The target is a MoaD/ThiS family protein from Nesterenkonia.

Target sequence: MGEVTVRLYAAAAEAAGTHQLGLQLPHDPAPLQQLITQLQKTVPAASDSATSSSTAASGTSPSLQRVCDQSSFLINGTRAAVDTGQVRAGDVVDVLPPFAGG

Starting binder: DPNEPGFRVEPLGPKRLRLTLKKNASRDEILVGIVRIARFVEKNPWSLKEVRRLFRKHGMPESIFRMVASGLPPDQ

Co-folded model of the target and the binder:
């Protein structure tokens, strides 16, 4: 019962290699920042590429960490701040990167 | 309400939708709108094409539709 569903949009989905995943909470509730950190540790595909020497030799997609740093987060359809947000078991968090160069 | 959607869809009948737009929607209201439409389409997969049509009809930027579509399962 201690699971949060994370939905990933656009560049976040590309960086993570999935559009959705479940994360088990160590605490209920937990800080949103902690969930974001856990997300980055759980999805290694793009992060592994970002740490290899091949990343320096060729262009690659941004890491999930970098995408998350620029992304907006919604908890259950409500805009949430990373610094103050709280998540609970059963919550759905949406990760939306910026769209349209502003 | 800072979490009011900037745009939303509602059913008008079998496989028919209405798109409602808020004038001068804020960035946050646009983000809420994207998430809510993505949720609707996830539960009503037939609606993806109709949402695209309505976005085009109302002159919505293609980037917003792509954001909605990107939040859906890969079998879309």
């Amino acid at each position: 019962m201690g699971e949060v569903t994370v939905r990933l949009y656009a560049a976040a989905a590309e960086a993570a290699g999935t559009h959705q995943l479940g994360l088990q909470l160590p605490h209920d509730p937990a800080p949103l920042q902690q969930l974001i950190t856990q997300l980055q540790k759980t999805v290694p595909a793009a992060s592994d590429s970002a740490t290899s020497s091949s990343t320096a030799a060729s262009g690659t997609s941004p890491s999930l960490q970098r995408v998350c740093d620029q992304s907006s987060f919604l908890i259950n359809g409500t805009r949430a701040a990373v610094d103050t947000g709280q998540v609970r078991a059963g919550d759905v968090v949406d990760v939306l990167p910026p769209f349209a160069g502003g | 309400d800072p979490n009011e959607p900037g745009f939303r869809v509602e059913p008008l009948g079998p496989k028919r939708l209405r798109l409602t737009l808020k004038k001068n929607a804020s960035r946050d209201e646009i983000l809420v709108g994207i998430v809510r439409i993505a949720r609707f389409v996830e539960k009503n997969p037939w609606s993806l094409k109709e949402v695209r049509r309505l976005f085009r009809k109302h002159g919505m930027p293609e980037s917003i539709f792509r954001m909605v579509a990107s939040g859906l399962p890969p079998d879309q």

Every structure and every effect on binding described here is computed, not measured.

Step 1 makes S63→N in the binder's third helix, a mutation predicted to be neutral. Serine only grazes the target's F99 and A100, and asparagine grazes F99 alone. Exchanging small polar side chains at such a light contact seems to matter little. The starting design remains the template, the best design so far and the basis for the next step.

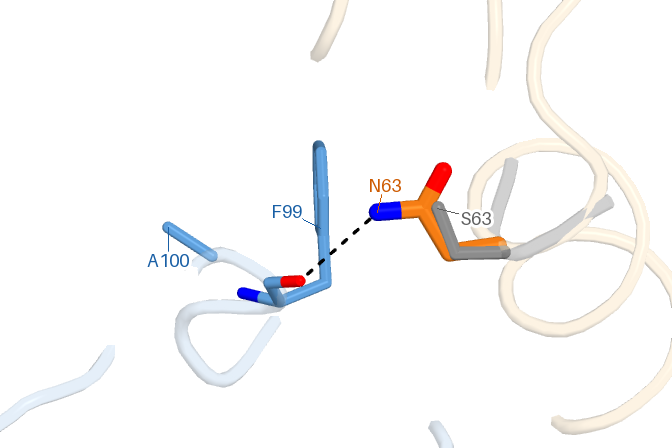
S63→N beside the target's F99 and A100, with the old side chain in gray, the new one in orange and target residues in blue. Each close-up shows one of several predicted models, with close polar atoms joined by dashes; some don't hold up in repeat predictions, and the text doesn't count them.

Step 2, N3→D/R39→I, is predicted to impair binding severely. In the template, N3 lies in a loop against the target's T78. R39, in the first helix, touches the target's V92 and forms a salt bridge with D94, though it also sits near the like-charged R7. Isoleucine cannot keep that bridge, but the variant has no reliable placement on the target, and either mutation could be responsible. Both are dropped.

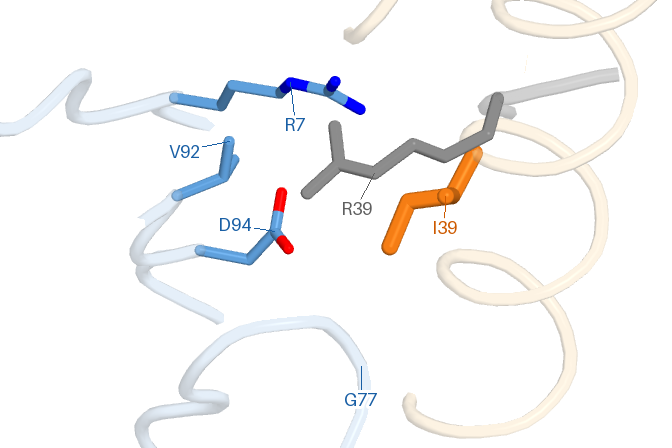
R39→I with the target's R7, V92 and D94.

Step 3 pairs R27→Y/R39→N in the first helix and is predicted to be beneficial. R27 had no stable contact, whereas tyrosine rests against the target's F99. N39 gives up the bridge to the target's D94 and hydrogen-bonds to R7, replacing a likely repulsion with an attraction. Elsewhere, the binder's L31 reaches the target's R79, while N3 leaves T78 and M67 leaves A10. Either mutation could account for the gain, and both enter the template.

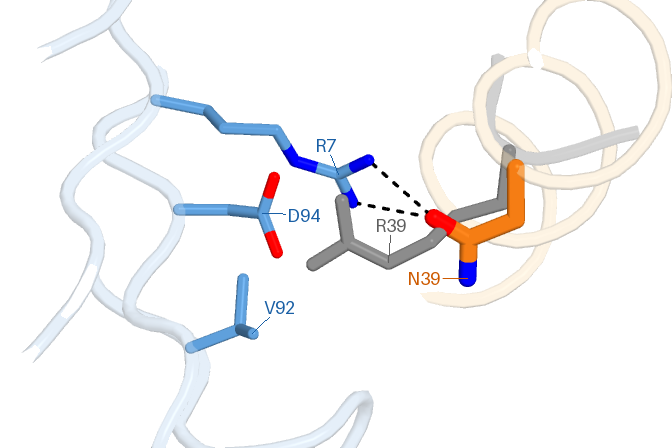
R39→N with the target's R7, V92 and D94.

With G71→R in the third helix, step 4 is predicted to improve binding. Glycine hardly reached the target's Y9 and H19. Arginine lies along the target's R7, Y9 and H19, and hydrogen-bonds to Q20 and the backbone of L8 and H19. Its long side chain ends in several hydrogen-bond donors, and these contacts apparently outweigh the cost of bringing a positive charge near R7. The target's Y9 also gains the binder's I34 as a neighbor and loses S70. R71 joins the template.

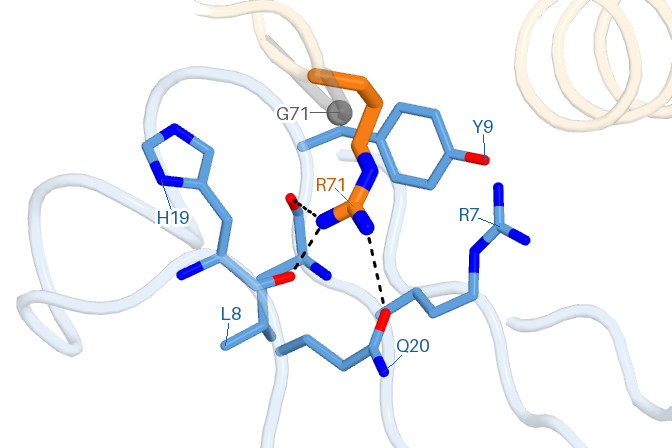
G71→R among the target's R7, L8, Y9, H19 and Q20.

Step 5 tries L31→V/N39→W in the first helix, and the predicted effect is neutral. L31 spans the target's S72, L74, R79, L96 and F99, and the shorter valine keeps all but R79. Tryptophan trades the hydrogen bond to the target's R7 for one to D94 and leans on N76 and V92, while the binder's I34 slips off Y9. Gains and losses may cancel. The template is unchanged.

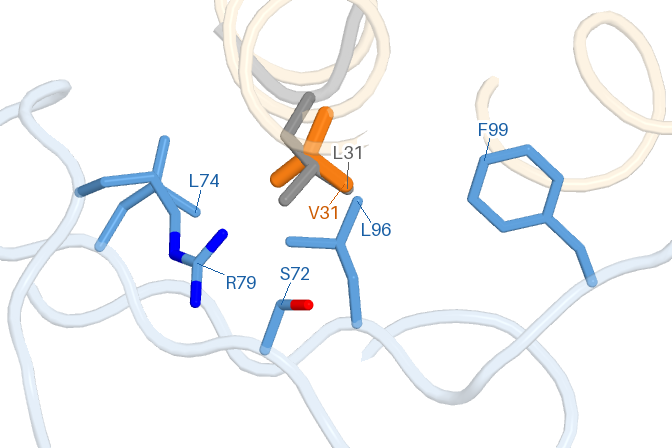
L31→V with the target's S72, L74, R79, L96 and F99.

For step 6, S63→R/R71→E in the third helix, the prediction is strongly deleterious. In the current template, S63 touches the target's F99 and hydrogen-bonds to the backbone of A100, and arginine keeps only the F99 contact. E71 makes a salt bridge with the target's R7 and stays against Y9, but loses the hydrogen bonds to L8, H19 and Q20. Glutamate cannot donate to backbone carbonyls as arginine can, and matching R7's charge seems poor compensation, although S63→R may share the blame. Neither is kept.

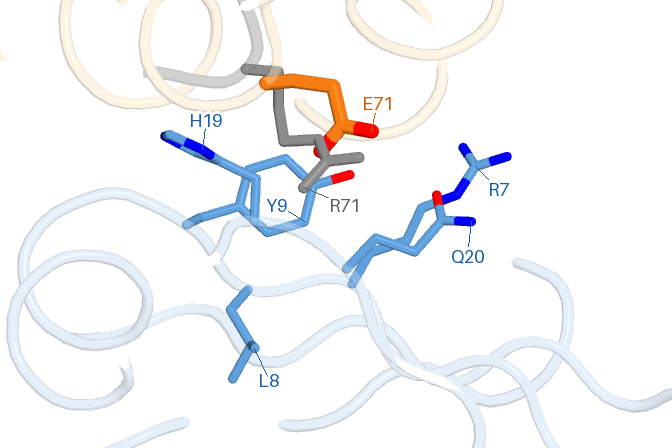
R71→E with the target's R7, L8, Y9, H19 and Q20.

Step 7 introduces Y27→E/R71→G and is predicted to weaken binding greatly. Glutamate has no lasting contact where tyrosine met the target's F99, and glycine again leaves L8, Y9 and H19 almost untouched. The binder's L31 also loses the target's L74 and F99, and I34 loses Y9. Step 4 already showed that arginine outperforms glycine here, and losing the tyrosine may add to the damage. The template stands.

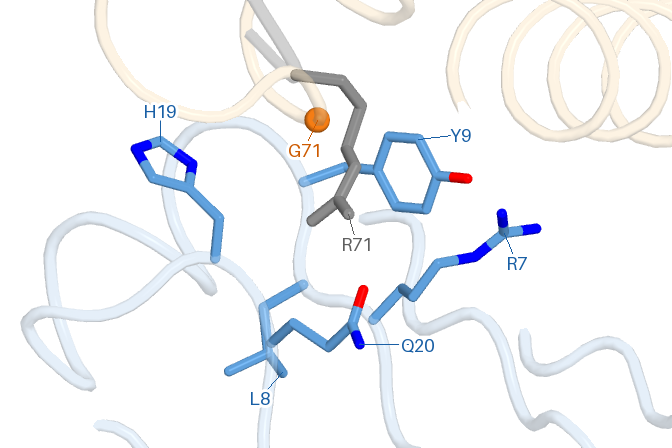
R71→G with the target's R7, L8, Y9, H19 and Q20.

Step 8, I34→W/S63→Q, is predicted to be highly deleterious. I34 sits in the first helix against the target's Y9, L96 and F99, a hydrophobic spot that may be too tight for tryptophan. Glutamine could also disturb the serine's bond to the target's A100. No dependable complex emerges to separate these explanations, and the pair is discarded.

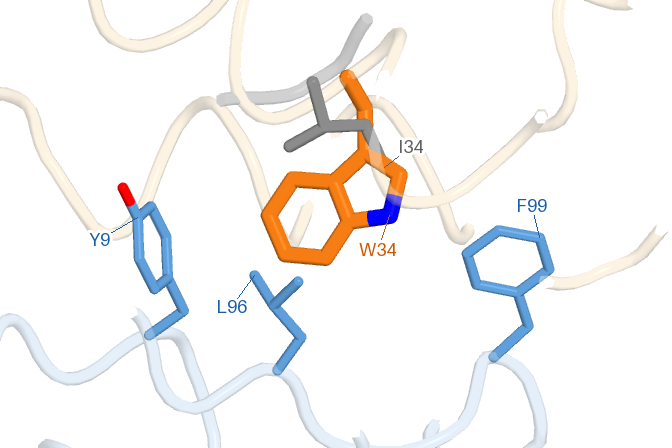
I34→W with the target's Y9, L96 and F99.

Step 9 makes Y27→L/E42→G in the first helix, and predicted binding falls sharply. Leucine still touches the target's F99, but glycine abandons E42's salt bridge to R7. Glycine also tends to destabilize helices, which makes it the likelier culprit, though the two mutations are not separated. Neither carries forward.

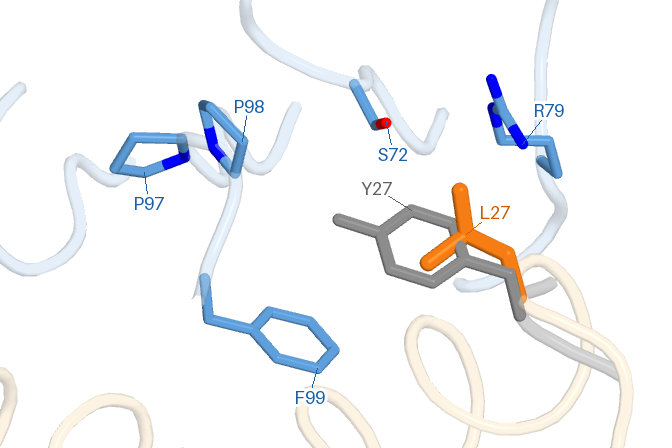
Y27→L with the target's S72, R79, P97, P98 and F99.

In step 10, E42→D alone is predicted to impair binding. Aspartate keeps the salt bridge to the target's R7, yet the binder's S70 loses its backbone hydrogen bond to H19, and R71 loses its bond to L8. Keeping the bridge with a shorter side chain may pull the binder slightly out of position, so reach seems to matter as well as charge. E42 stays.

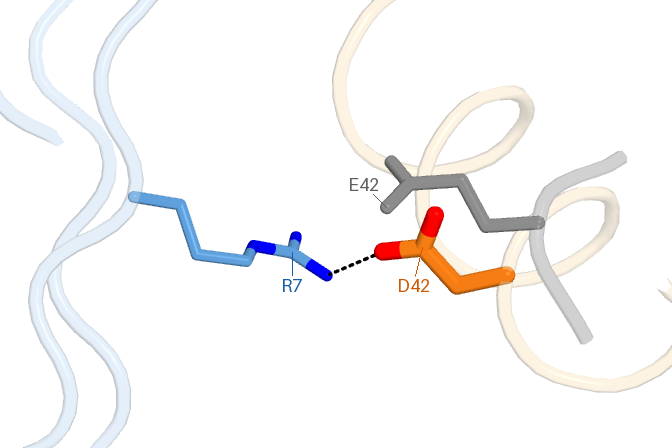
E42→D beside the target's R7.

Step 11 changes neighbors in the first helix, I34→F/V35→H, with a strongly deleterious predicted effect. The template's I34 meets the target's Y9, L96 and F99, while V35 fits against L74, D94 and L96. Rings may be too bulky for these places, but the variant finds no convincing docked arrangement, so the contacts cannot confirm this. Both are rejected.

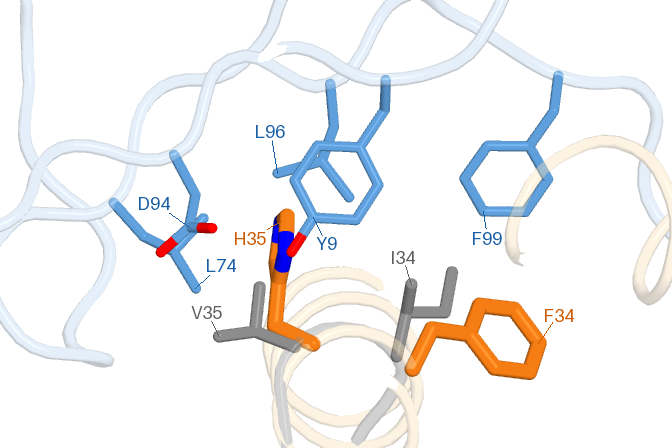
I34→F/V35→H laid onto the earlier design's pose, with the target's Y9, L74, D94, L96 and F99.

Step 12 is V35→E, which is predicted to impair binding drastically. Again the binder has no trustworthy pose. Glutamate would put a longer, charged side chain against the target's hydrophobic L74 and L96 and next to the negative D94, plausibly combining burial of a charge with repulsion. Valine is retained.

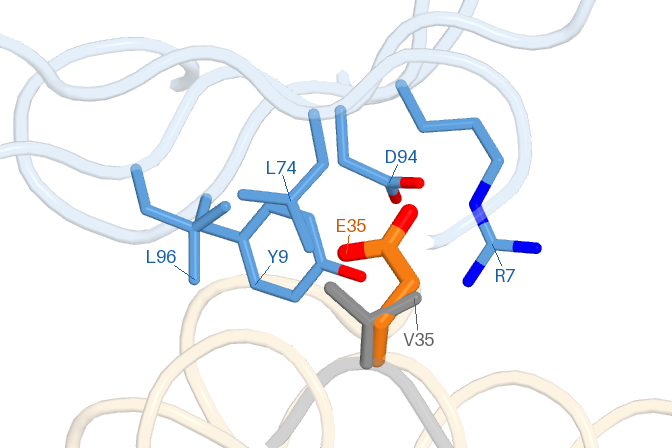
V35→E laid onto the earlier design's pose, with the target's R7, Y9, L74, D94 and L96.

V32→A/M67→L, step 13, is predicted to be neutral. In the first helix, valine and alanine alike only skim the target's L74 and G77. In the third, leucine keeps methionine's contacts with the target's Y9 and F99 but misses L96, and the binder's I34 loses Y9. These modest hydrophobic exchanges seem tolerated but bring no advantage, so the template stays.

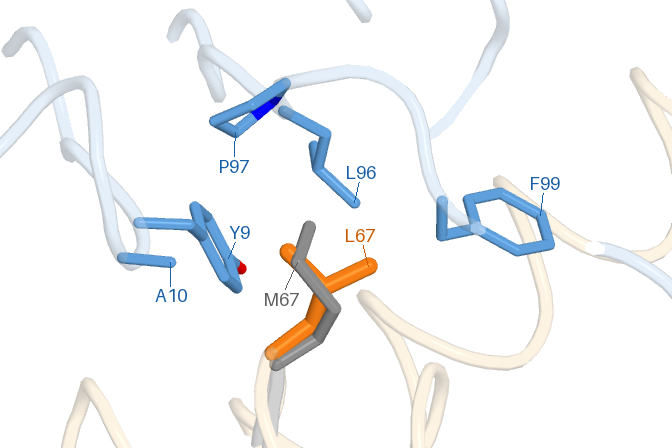
M67→L with the target's Y9, A10, L96, P97 and F99.

Step 14 combines N39→I/S70→T and is predicted to be deleterious. Isoleucine cannot hydrogen-bond through its side chain and merely brushes the target's R7. In the third helix, threonine preserves serine's contact and hydrogen bond with the target's A10, but the backbone bond to H19 disappears. Each position gives up a polar interaction, and either loss could matter. The pair is set aside.

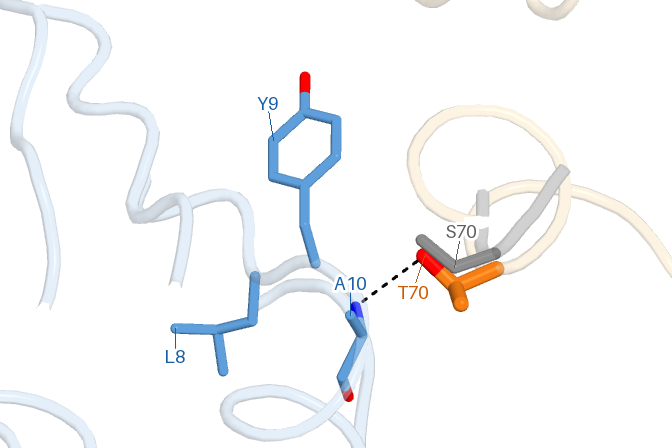
S70→T with the target's L8, Y9 and A10.

Step 15 puts A38→P in the first helix, and binding is predicted to suffer. Alanine nestles against the target's Y9, while proline makes no consistent contact. The binder's V35 picks up the target's R7, Y9 and G77, but D28 loses its packing against R79, N39 its bond to R7, and R71 its bond to L8. Proline lacks the backbone NH a helix relies on, so distortion could explain this reshuffling. A38 remains.

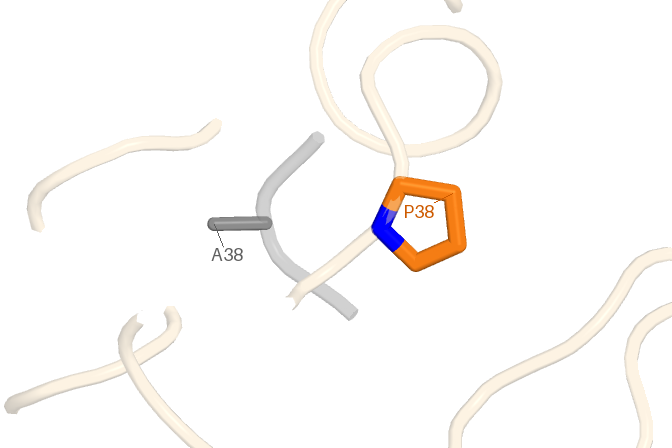
A38→P, with the old binder laid onto the new pose.

Step 16, L31→A/S63→K, is predicted to impair binding. Alanine withdraws from leucine's broad patch and scarcely reaches the target's L74 and L96. Lysine touches the target's F99 but loses the hydrogen bond to A100. The binder's Y27 finds new contacts with the target's S72 and the backbone of L96 and P97, while E42's bridge to R7 breaks. The new contacts apparently fail to cover the losses, and neither mutation is adopted.

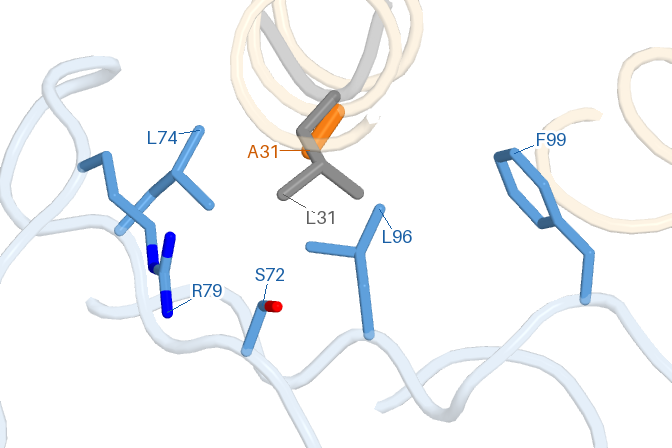
L31→A with the target's S72, L74, R79, L96 and F99.

The prediction for step 17, V35→I/I64→L, is deleterious. Isoleucine meets the same target residues as valine: L74, D94 and L96. In the third helix, L64 sits more firmly against the target's F99 than isoleucine did, and the binder's Y27 gains R79. The contacts do not explain the decline, though crowding at position 35 is possible. The template holds.

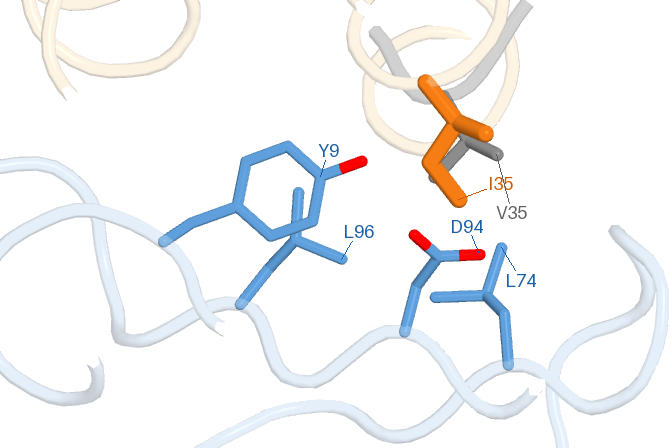
V35→I with the target's Y9, L74, D94 and L96.

Step 18 makes L48→K/M67→Q and is predicted to be beneficial. Position 48, in the second helix, has no regular target contact before or after. Glutamine gives up methionine's contacts with the target's Y9 and L96, keeps F99 and hydrogen-bonds to the backbone of P97, while the binder's S63 settles against A100. An amide of roughly methionine's length can satisfy a backbone carbonyl, which plausibly explains the gain, though an indirect effect of K48 cannot be excluded. Both enter the template.

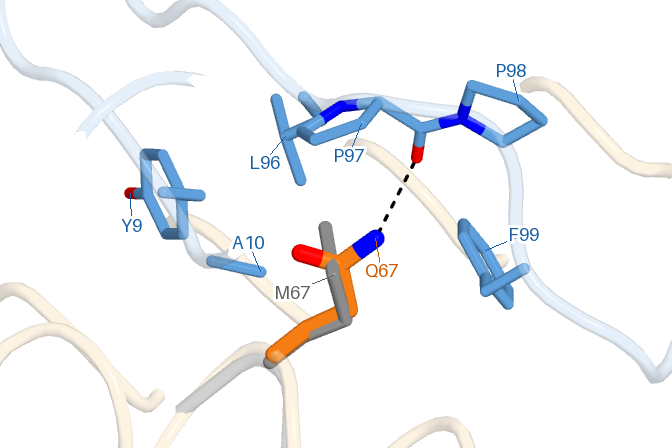
M67→Q with the target's Y9, A10, L96, P97 and F99.

Step 19 tries L31→A/I64→M, which is predicted to be strongly deleterious. Alanine retains only faint contact with the target's L74, L96 and F99. Methionine presses closer to F99 than isoleucine did, and the binder's V32 gains the target's L74. As in step 16, contacts added elsewhere seem unable to replace leucine's bulk, although alanine is never tested alone. Both mutations are dropped.

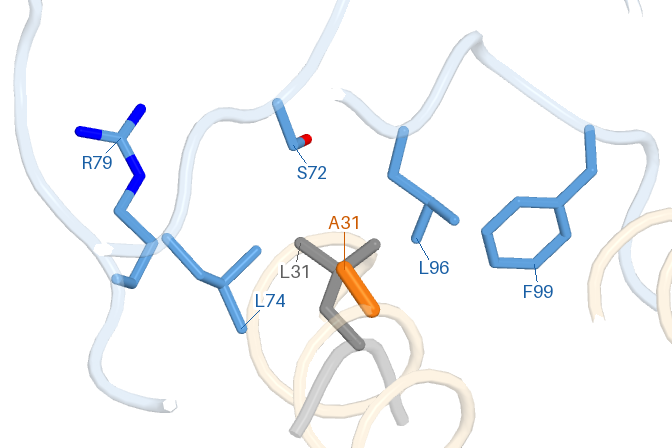
L31→A with the target's S72, L74, R79, L96 and F99.

The best design overall comes from step 18 and carries R27→Y/R39→N/L48→K/M67→Q/G71→R. It is predicted to bind far better than the starting design, with a confidently modelled interface.

Final binder: DPNEPGFRVEPLGPKRLRLTLKKNASYDEILVGIVRIANFVEKNPWSKKEVRRLFRKHGMPESIFRQVASRLPPDQ

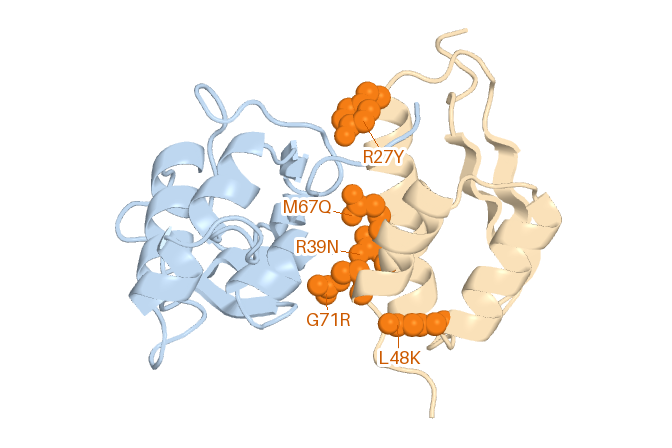
The final complex, with the target in pale blue, the binder in pale orange and side chains that differ from the start as orange spheres.

Against this target, the predictions favor a close-fitting hydrophobic face on the binder's first helix, covering the target's Y9, L74, L96 and F99. That means leucine or perhaps valine at 31, isoleucine at 34, valine at 35 and alanine at 38, with Y27 and I30 also meeting F99. Polar partners flank this face: the binder's D28 pairs with the target's R79, while N39 and a full-length glutamate at 42 engage R7.

From the third helix, the predictions favor side chains that hydrogen-bond to the target's backbone: S63 to A100, Q67 to P97, S70 to A10, and R71 to L8 and H19. Arginine at 71 has the most direct support, despite the nearby positive charge.

The predictions argue against glutamate at 35, proline at 38 and shortening the side chain at 42 or 71. On evidence from paired mutations only, they also disfavor alanine at 31, rings at 34 or 35, isoleucine at 39 and glutamate at 71.